User: How can an antibody grip a largely helical surface where glutamates and lysines sit beside exposed leucines and backbone, so that charge, hydrogen bonding and nonpolar packing all need accommodating? The target is a HEAT repeat domain-containing protein from Aquificota.

Target sequence: MDFDDKLILGLKNPITQTRMFVIELIGRRRVEKAVEHLCQLARDSEDTYELVTIFNALHAIGAQGALECMKELADRKNNHILKKHIEQLLG

Starting antibody Fv: VH: EVQLVESGGGLVQPGGSLRLSCAASGFTYSNSSMHWVRQAPGKGLEWVASISSSGSYTYYADSVKGRFTISADTSKNTAYLQMNSLRAEDTAVYYCAREDYIGFPGSLYYWGQGTLVTVSS VL: DIQMTQSPSSLSASVGDRVTITCRASQSVYKILAWYQQKPGKAPKLLIYSASTLQSGVPSRFSGSRSGTDFTLTISSLQPEDFATYYCQQLILSPYTFGQGTKVEIK

Predicted complex (target, then binder):
């Protein structure tokens, strides 16, 4: 299990502060294989700060899957802050 | 000089198979995805398939799902499109294309010259 | 799926004319929209990405703009080498659809 695989496991950590750091580090390292895991975490989350943090990581990764995920989630979630945030990230 | 060169096109009967290749050269390094885009004679551009730079994610147009498979061999700097169960409506020039290495995904900067696939009885 | 409705399908213009081509997305694509030029027998060439950013080496007479889901490609003073077919494409959500194309012909 490589370091990026360990980061992906960290997305399930119940401690919010730890999970936020893991999300941010996935984004900085541009871990493309984490995109689907980030998207699933976002689907299950109603925490605006977590959602914004996930979108920042998805934007930093920049893969087509990340773009699709952000659009689908922003369209589906009833979250005004998230919709404004994706407009700032993607225009 | 960056170049993309498609090969493997030709004449094939309906139900047949072909494998297209897209060889990249002149790249010092690339972390961008590869795309196949086709153009039927006298028609517009149609996106067909994409593969992420890592090879982990593939995407297909509904018209080709289950029949076409995109793949990549990073050691050879080459992408492939395996086309099975070909139909007359698959007749087109097939281009490979690639995003710029710097860019946020969202545009196709590098294009090959195209290879013609004709599906006819 | 996101439909890209491009208009007009063709137009005739004279050298020096201002030409505008419109592309409308059926839902938000943000700024993830590109414009291409294609001449007969050749591959498409990227003109504009991110809706309004001019690709390196493309003449400054080309520009792009966005209002919501409406996108416009403008050629401020048409030149003989600009007679071609133009396409928009969204790359936010697969299938990564193109507009139907606009053929620009010399009058």
């Amino acid at each position: 299990m490589d370091f990026d695989d360990k980061l992906i496991l960290g997305l399930k950590n119940p401690i919010t502060q730890t999970r936020m750091f893991v999300i941010e580090l996935i984004g900085r390292r541009r871990v493309e294989k984490a995109v689907e895991h980030l998207c699933q975490l976002a689907r299950d989350s109603e925490d605006t700060y977590e959602l914004v943090t996930i979108f920042n990581a998805l934007h930093a990764i920049g893969a087509q899957g990340a773009l699709e995920c952000m659009k689908e989630l922003a369209d589906r979630k009833n979250n005004h802050i998230l919709k404004k945030h994706i407009e700032q990230l993607l225009g | 000089e960056v170049q993309l060169v498609e090969s493997g096109g030709g004449l094939v009967q309906p139900g047949g198979s072909l494998r297209l290749s897209c060889a990249a050269s002149g790249f010092t390094y690339s972390n961008s995805s590869m795309h196949w885009v086709r153009q039927a004679p006298g028609k517009g551009l149609e996106w067909v398939a994409s593969i992420s730079s890592s090879g982990s994610y593939t995407y297909y147009a509904d018209s080709v799902k289950g029949r076409f498979t995109i793949s990549a061999d990073t050691s050879k700097n080459t992408a492939y499109l395996q086309m099975n169960s070909l139909r007359a409506e698959d007749t087109a020039v097939y281009y490979c294309a690639r995003e710029d290495y710097i860019g946020f995904p969202g545009s196709l900067y590098y294009w090959g010259q195209g290879t013609l696939v004709t599906v006819s009885s | 799926d996101i439909q890209m409705t491009q208009s007009p399908s063709s137009l005739s213009a004279s050298v020096g004319d201002r030409v505008t081509i419109t592309c409308r997305a059926s839902q938000s694509v943000y700024k993830i929209l590109a414009w291409y030029q294609q001449k007969p027998g050749k591959a498409p060439k990227l003109l504009i990405y991110s809706a309004s950013t001019l690709q390196s080496g493309v003449p400054s007479r080309f520009s792009g703009s966005r209002s919501g889901t409406d996108f416009t490609l403008t050629i401020s003073s048409l030149q003989p080498e600009d007679f071609a077919t133009y396409y928009c494409q969204q790359l936010i959500l697969s299938p990564y659809t193109f507009g139907q194309g606009t053929k620009v012909e010399i009058k």

Model: The heavy chain (HC) starts out against target Glu32 and the stretch around Gly62 to Glu68, while the light chain (LC) reaches from Gln64 to the target's C terminus. Numbering is sequential along each chain, and residues without HC or LC are the target's. Every structure here, and every gain, loss or lack of change, is computed rather than measured. Each trial edits the incumbent, the best design so far, and is compared with it.

User: What does HC tyrosine 59 to lysine do?

Model: It ranks higher and becomes the incumbent. In CDR-H2, the tyrosine lies against Glu68 and hydrogen-bonds to the Gly65 backbone. Lysine instead forms a salt bridge with Glu68, and neighbouring HC Tyr57 settles against Gln64 and Gly65. Charge pairing plausibly contributes to the gain.

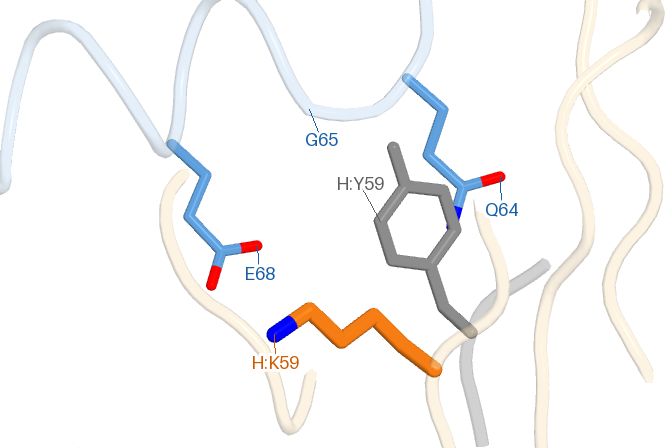
HC tyrosine 59 (gray) to lysine (orange), with target Gln64, Gly65 and Glu68 in blue. Here and below, any dashes link polar atoms that lie close in one sampled model; the text goes by what most predictions agree on, which may be fewer bonds.

User: And HC tyrosine 101 to tryptophan with LC tyrosine 30 to lysine?

Model: The pair is predicted to be strongly deleterious. HC Tyr101 covers Gly62 to Gln64, and LC Tyr30 rests on a patch including Ile86, Glu87 and Leu90. The variant cannot be placed reliably, so its contacts are unknown and neither edit can be singled out.

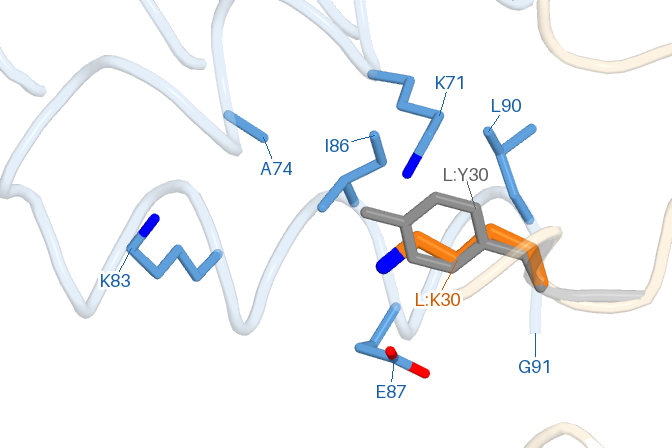
LC tyrosine 30 to lysine, laid onto the earlier design's pose beside Ile86, Glu87 and Leu90.

User: What about HC serine 50 to glycine with LC tyrosine 30 to lysine?

Model: That comes out far behind in the prediction, again without a dependable pose. Glycine removes the hydroxyl that bonds to Gln64. The shared lysine edit suggests that the Ile86 and Leu90 patch prefers a ring to a charge, though neither trial isolates it.

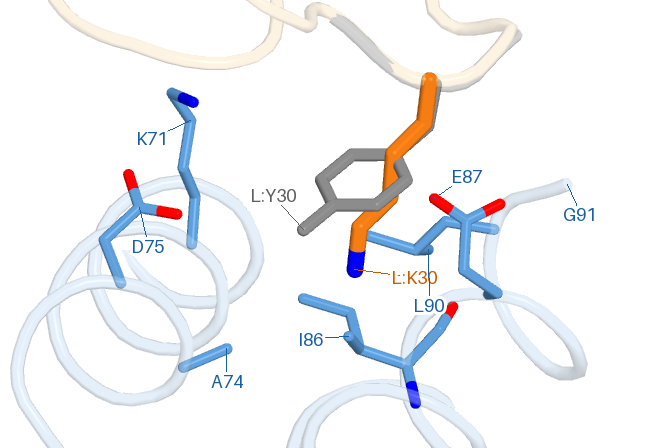
LC tyrosine 30 to lysine, superposed on the earlier design's pose near Lys71, Ile86 and Leu90.

User: How does LC leucine 93 to alanine fare?

Model: It ranks lower. This CDR-L3 leucine spans Glu68, Lys71 and Glu72, whereas alanine reaches only Glu68, and the HC Lys59 salt bridge also disappears. Charged side chains have nonpolar stems, which leucine probably covers better.

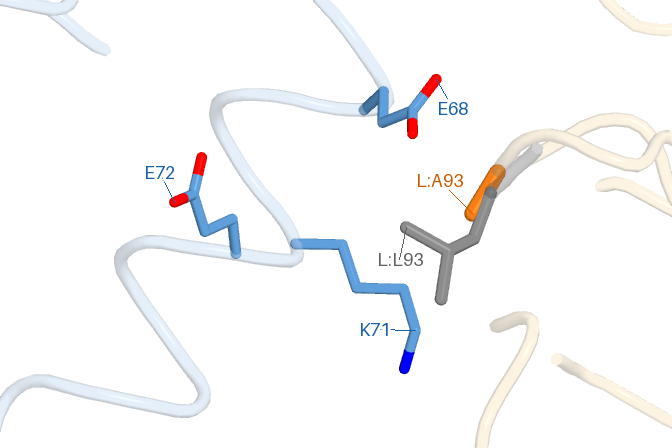
LC leucine 93 to alanine, with Glu68, Lys71 and Glu72.

User: Suppose HC tyrosine 101 to phenylalanine comes with LC serine 28 to tyrosine and LC tyrosine 96 to leucine?

Model: The combination is predicted to be beneficial, and all three edits carry forward. LC Tyr28 keeps the backbone bond to Lys71 and adds packing and a hydrogen bond with Glu87. LC Leu96 trades a bond to Glu68 for packing against Gln64, while HC Phe101 loses the tyrosine's hold on Gly62 to Gln64. Reaching Glu87 may help, but the credit belongs to the set.

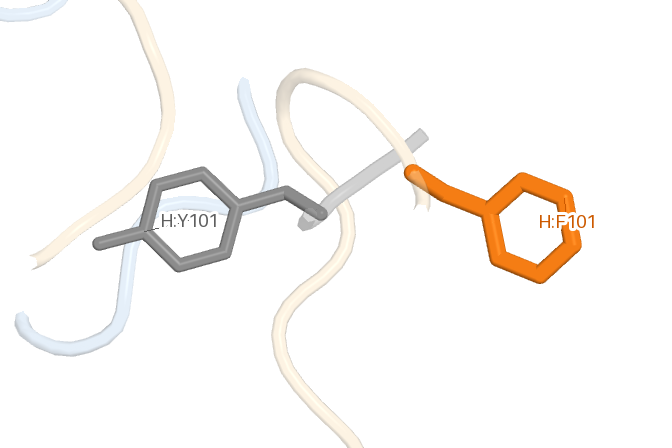
HC tyrosine 101 to phenylalanine, with the old binder laid onto the new pose and no target residue close enough to draw.

User: What happens with LC isoleucine 92 to asparagine?

Model: It is far inferior by the score. Isoleucine sits against Leu67 and Lys71, and the variant has no trustworthy placement. Asparagine is similar in size but polar, so the likely cost is putting an amide on a nonpolar surface.

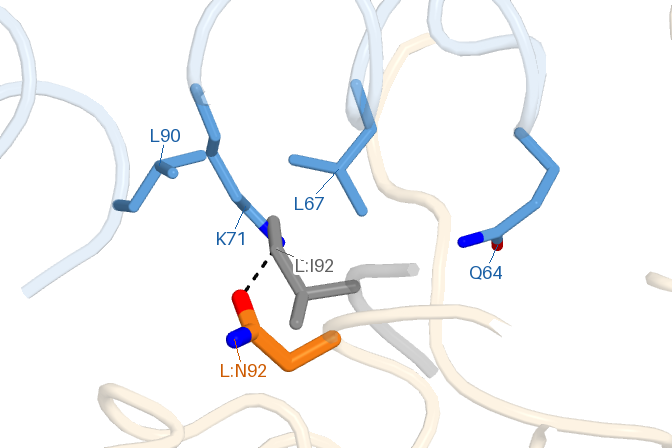
LC isoleucine 92 to asparagine, with Gln64, Leu67, Lys71 and Leu90.

User: And HC serine 33 to leucine?

Model: This edit is predicted to be harmful. The CDR-H1 serine only grazes Gln64, and leucine makes fuller contact. However, HC Ser54 loses its backbone bond to Glu32 and LC Ile32 leaves Leu90, suggesting that the bulk disturbs the fit elsewhere.

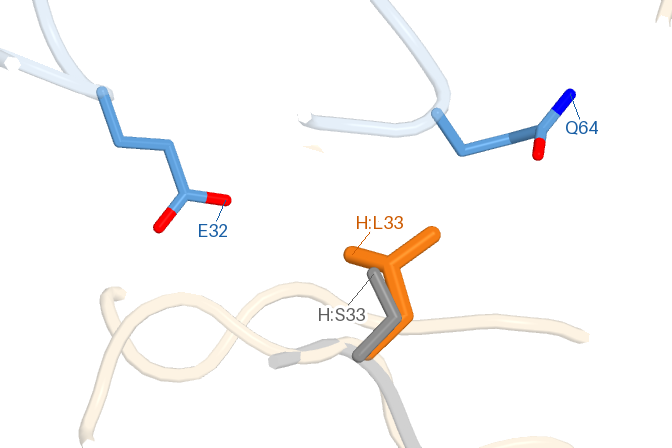
HC serine 33 to leucine, beside Glu32 and Gln64.

User: What of HC serine 53 to lysine, HC proline 105 to tyrosine and LC leucine 93 to phenylalanine?

Model: Together they rank lower. HC Lys53 gives up a hydrogen bond to Glu32. HC Tyr105 reaches His59 and Leu90 but abandons the proline's contact with Gly62 to Gln64, and LC Phe93 misses Glu72. The backbone bond between LC Lys31 and Leu90 also goes, so the larger residues may shift the binder.

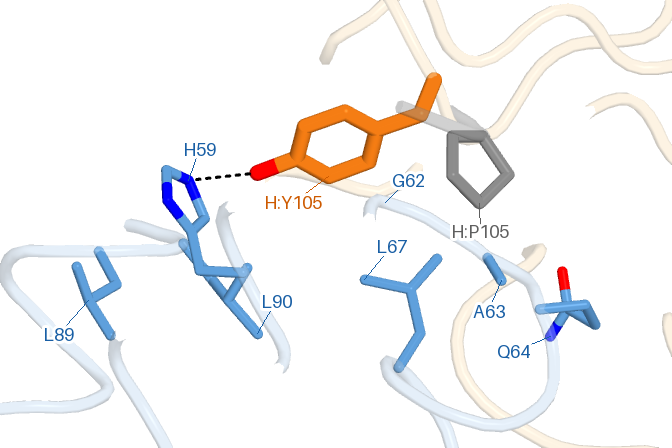
HC proline 105 to tyrosine, with His59, Gly62, Leu67 and Leu90.

User: How about HC proline 105 to serine alone?

Model: It is predicted to be neutral, and the incumbent stays. Proline touches Gly62 to Gln64 and Leu67, while serine makes no lasting contact. Apparently this CDR-H3 packing is dispensable.

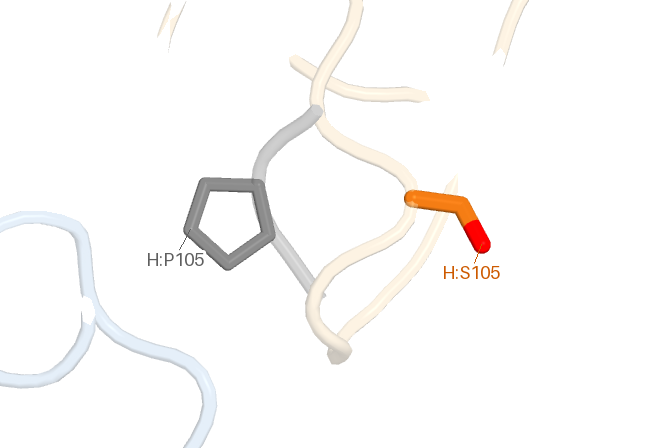
HC proline 105 to serine, with the old binder laid onto the new pose and no target residue within drawing range.

User: And LC isoleucine 92 to threonine?

Model: Threonine comes out behind in the prediction. It keeps Lys71 but loses Leu67, although LC Ile32 now touches that leucine. Threonine retains branching and a methyl group, which may explain why it costs less than asparagine. Both results point to a need for hydrophobic cover here.

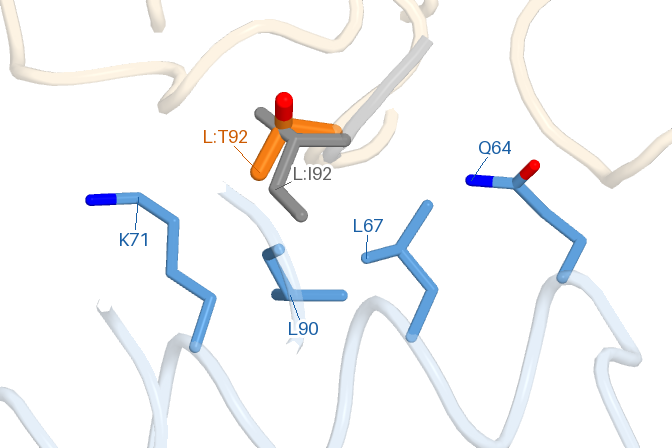
LC isoleucine 92 to threonine, near Leu67 and Lys71.

User: What follows from HC serine 53 to histidine, HC glycine 103 to tryptophan and LC lysine 31 to leucine?

Model: The variant ranks far lower. HC His53 loses the Glu32 hydrogen bond, and HC Trp103 finds no stable partner where glycine skims Gly62. LC Leu31 keeps its backbone bond to Leu90 but stops packing against it. These modest changes do not explain so large a drop.

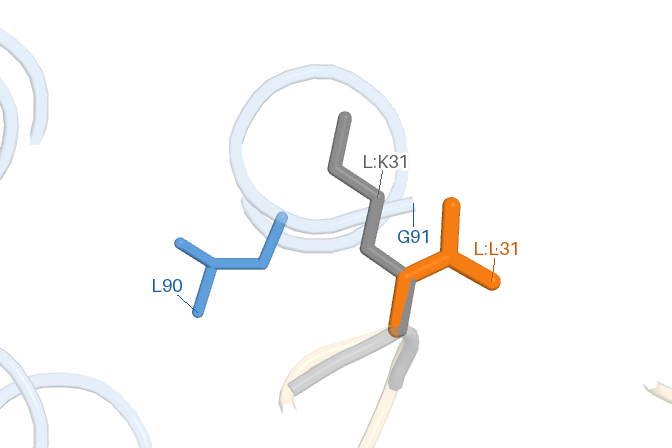
LC lysine 31 to leucine, with Leu90 and Gly91.

User: What about LC tyrosine 30 to tryptophan with LC leucine 91 to phenylalanine?

Model: By the score, the pair is inferior. Tryptophan keeps the tyrosine's partners, adds Lys71, Ala74 and Gly91, and hydrogen-bonds to Glu87. LC Phe91 leans on Gln64 but loses its backbone bond there. Broader contact is no guarantee of improvement, and either edit could be responsible.

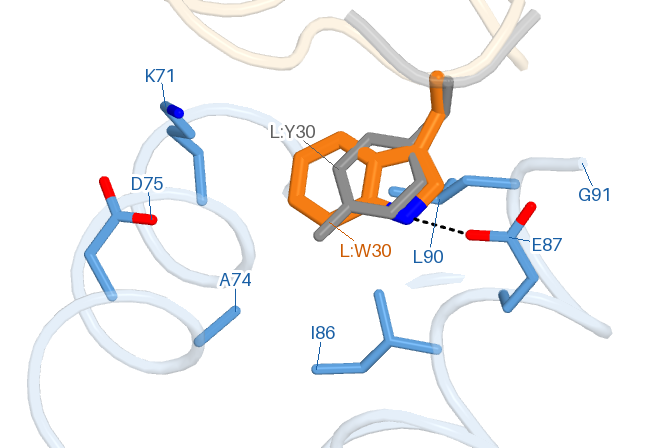
LC tyrosine 30 to tryptophan, among Lys71, Ala74, Ile86, Glu87 and Leu90.

User: And HC phenylalanine 104 to serine, LC tyrosine 28 to arginine and LC leucine 96 to serine?

Model: These are predicted to be very harmful. LC Arg28 forms a salt bridge with Glu87 in place of the ring's packing and hydrogen bond. LC Ser96 loses Gln64, and HC Ser104 loses faint contact with His59 and Gly62. The new charge pair perhaps cannot repay the removal of so much nonpolar surface.

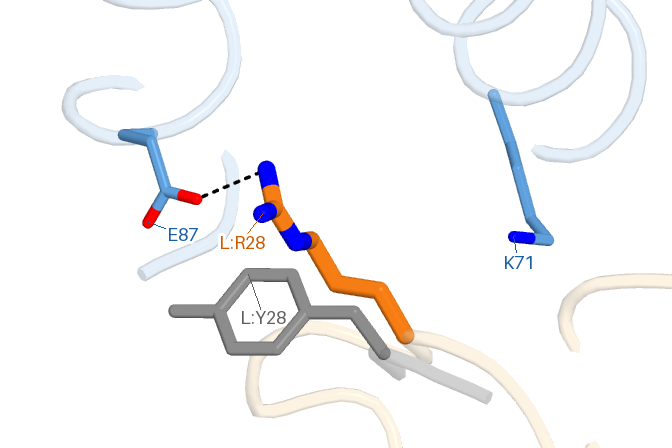
LC tyrosine 28 to arginine, with Lys71 and Glu87.

User: How do HC lysine 59 to alanine, HC isoleucine 102 to tryptophan and LC glutamine 27 to arginine perform?

Model: They come out behind in the prediction. LC Arg27 pairs with Asp75 but puts positive charge beside Lys71, the glutamine's hydrogen-bond partner, so repulsion may offset the gain. HC Trp102 loses a backbone bond to Arg30, and HC Ala59 drops what is by now only a marginal contact with Glu68.

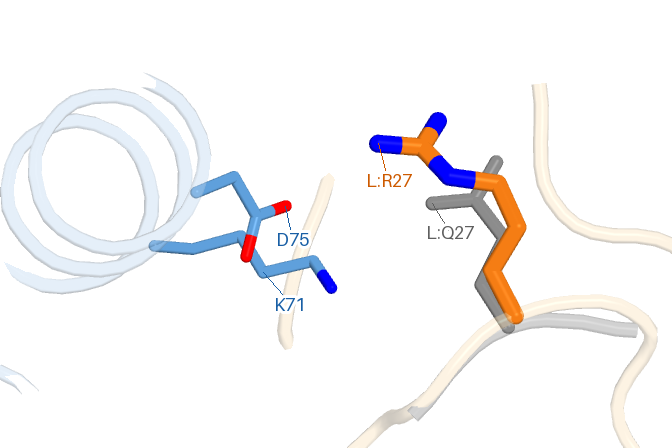
LC glutamine 27 to arginine, with Lys71 and Asp75.

User: What about HC serine 52 to isoleucine, HC phenylalanine 104 to leucine and LC leucine 93 to phenylalanine?

Model: That set ranks much lower. In the incumbent, HC Ser52 brushes Glu32, HC Phe104 brushes His59 and Gly62, and LC Leu93 covers Glu68, Lys71 and Glu72. The variant's pose is too uncertain to reveal the cause.

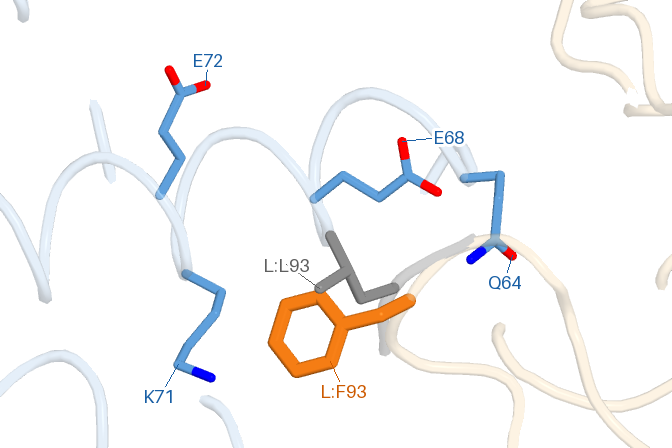
LC leucine 93 to phenylalanine, near Glu68, Lys71 and Glu72.

User: And HC proline 105 to glycine with LC leucine 93 to arginine?

Model: The pair is predicted to be deleterious. Despite nearby glutamates, arginine forms no salt bridge, and it loses Glu72. Glycine retains only a trace of contact with Leu67. Since serine is tolerated at HC 105, suspicion leans toward the arginine, though glycine could also loosen the loop.

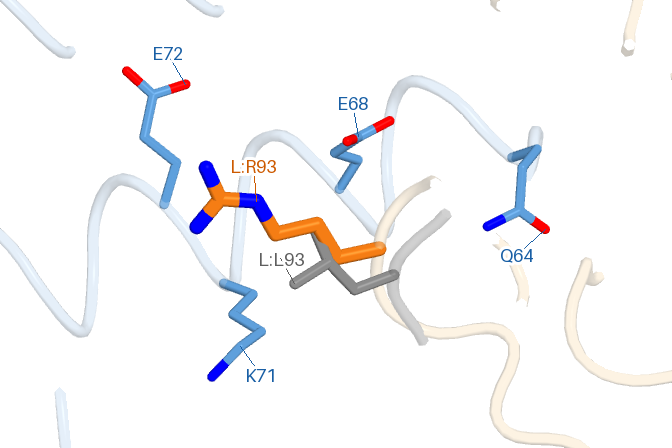
LC leucine 93 to arginine, with Gln64, Glu68, Lys71 and Glu72.

User: What does HC serine 53 to lysine do alongside HC glycine 103 to leucine?

Model: This variant is superior by the score and becomes the incumbent. Lysine gives up the Glu32 hydrogen bond, and leucine has no persistent target contact, so the benefit seems indirect. HC Phe101 takes over Gly62 and Leu67 from HC Pro105, and HC Asn31 meets Glu32. Replacing a flexible glycine may reshape CDR-H3, but neither edit is tested alone.

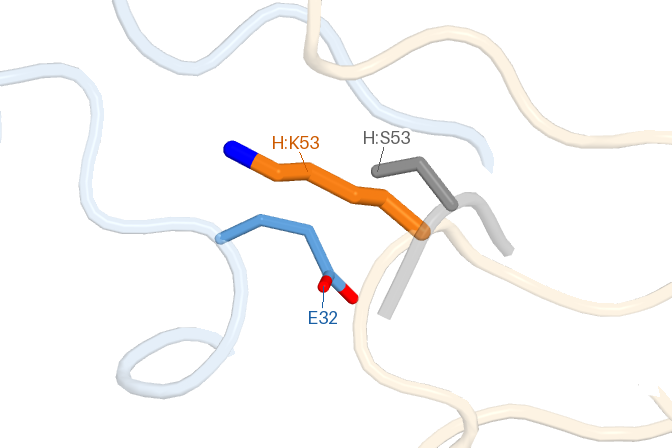
HC serine 53 to lysine, beside Glu32.

User: And HC serine 52 to arginine, HC serine 56 to alanine and HC phenylalanine 101 to tyrosine?

Model: They rank lower. HC Arg52 reaches Glu36 for a salt bridge, while HC Ala56 loses slight contact with Glu32 and Lys33. HC Tyr101 bonds to Glu32 but leaves Gln64 and Leu67, and HC Asn31 loses its bonds to the Arg30 and Ile61 backbones. The new polar contacts seem to displace a better arrangement.

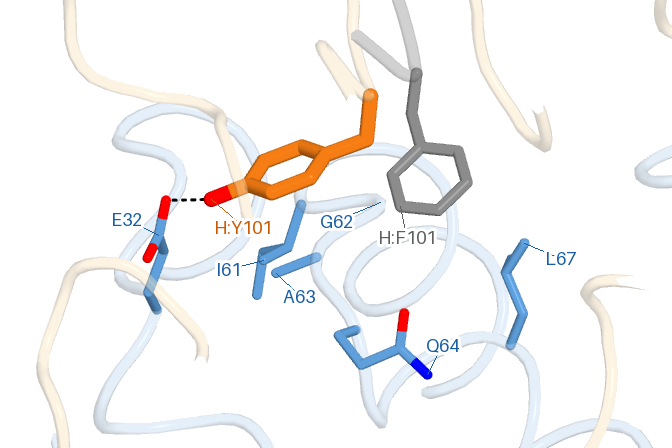
HC phenylalanine 101 to tyrosine, with Glu32, Gly62, Gln64 and Leu67.

User: Which design is best overall?

Model: It is the incumbent, which ranks far higher than the start: VH: EVQLVESGGGLVQPGGSLRLSCAASGFTYSNSSMHWVRQAPGKGLEWVASISKSGSYTKYADSVKGRFTISADTSKNTAYLQMNSLRAEDTAVYYCAREDFILFPGSLYYWGQGTLVTVSS VL: DIQMTQSPSSLSASVGDRVTITCRASQYVYKILAWYQQKPGKAPKLLIYSASTLQSGVPSRFSGSRSGTDFTLTISSLQPEDFATYYCQQLILSPLTFGQGTKVEIK

Its HC carries serine 53 to lysine, tyrosine 59 to lysine, tyrosine 101 to phenylalanine and glycine 103 to leucine. Its LC carries serine 28 to tyrosine and tyrosine 96 to leucine. The interface is confidently modelled, though real binding is unknown.

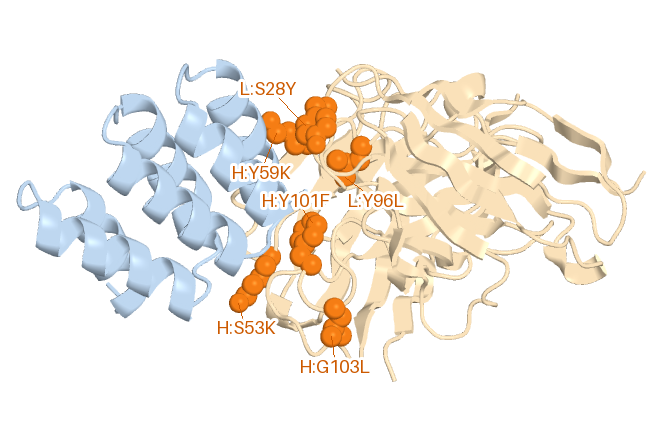
The whole final complex, with the target pale blue, the binder pale orange and side chains that differ from the start as orange spheres.

User: What does this target want from a binder?

Model: The predictions favor aliphatic cover along the helix from Leu67 to Glu72. LC Ile92 and LC Leu93 have the clearest support, from single edits. Combined edits suggest keeping LC Tyr30 over Ile86 and Leu90, LC Tyr28 at Glu87, LC Leu96 at Gln64, and HC Phe101 across Gly62 to Gln64 and Leu67.

Around that packing, the best model places polar partners: HC Ser52 and HC Ser54 at Glu32, HC Tyr57 and LC Ser94 at Glu68, LC Gln27 at Lys71, and LC Arg66 at Glu87. HC Asn31 and LC Lys31 bond to target backbone. Lysine is favored over tyrosine at HC 59, although its salt bridge does not persist.

The predictions discourage polar residues at LC 92, shortening LC 93, bulk at HC 33 and probably lysine at LC 30. They also caution against adding larger rings or salt bridges at the expense of existing packing and backbone hydrogen bonds.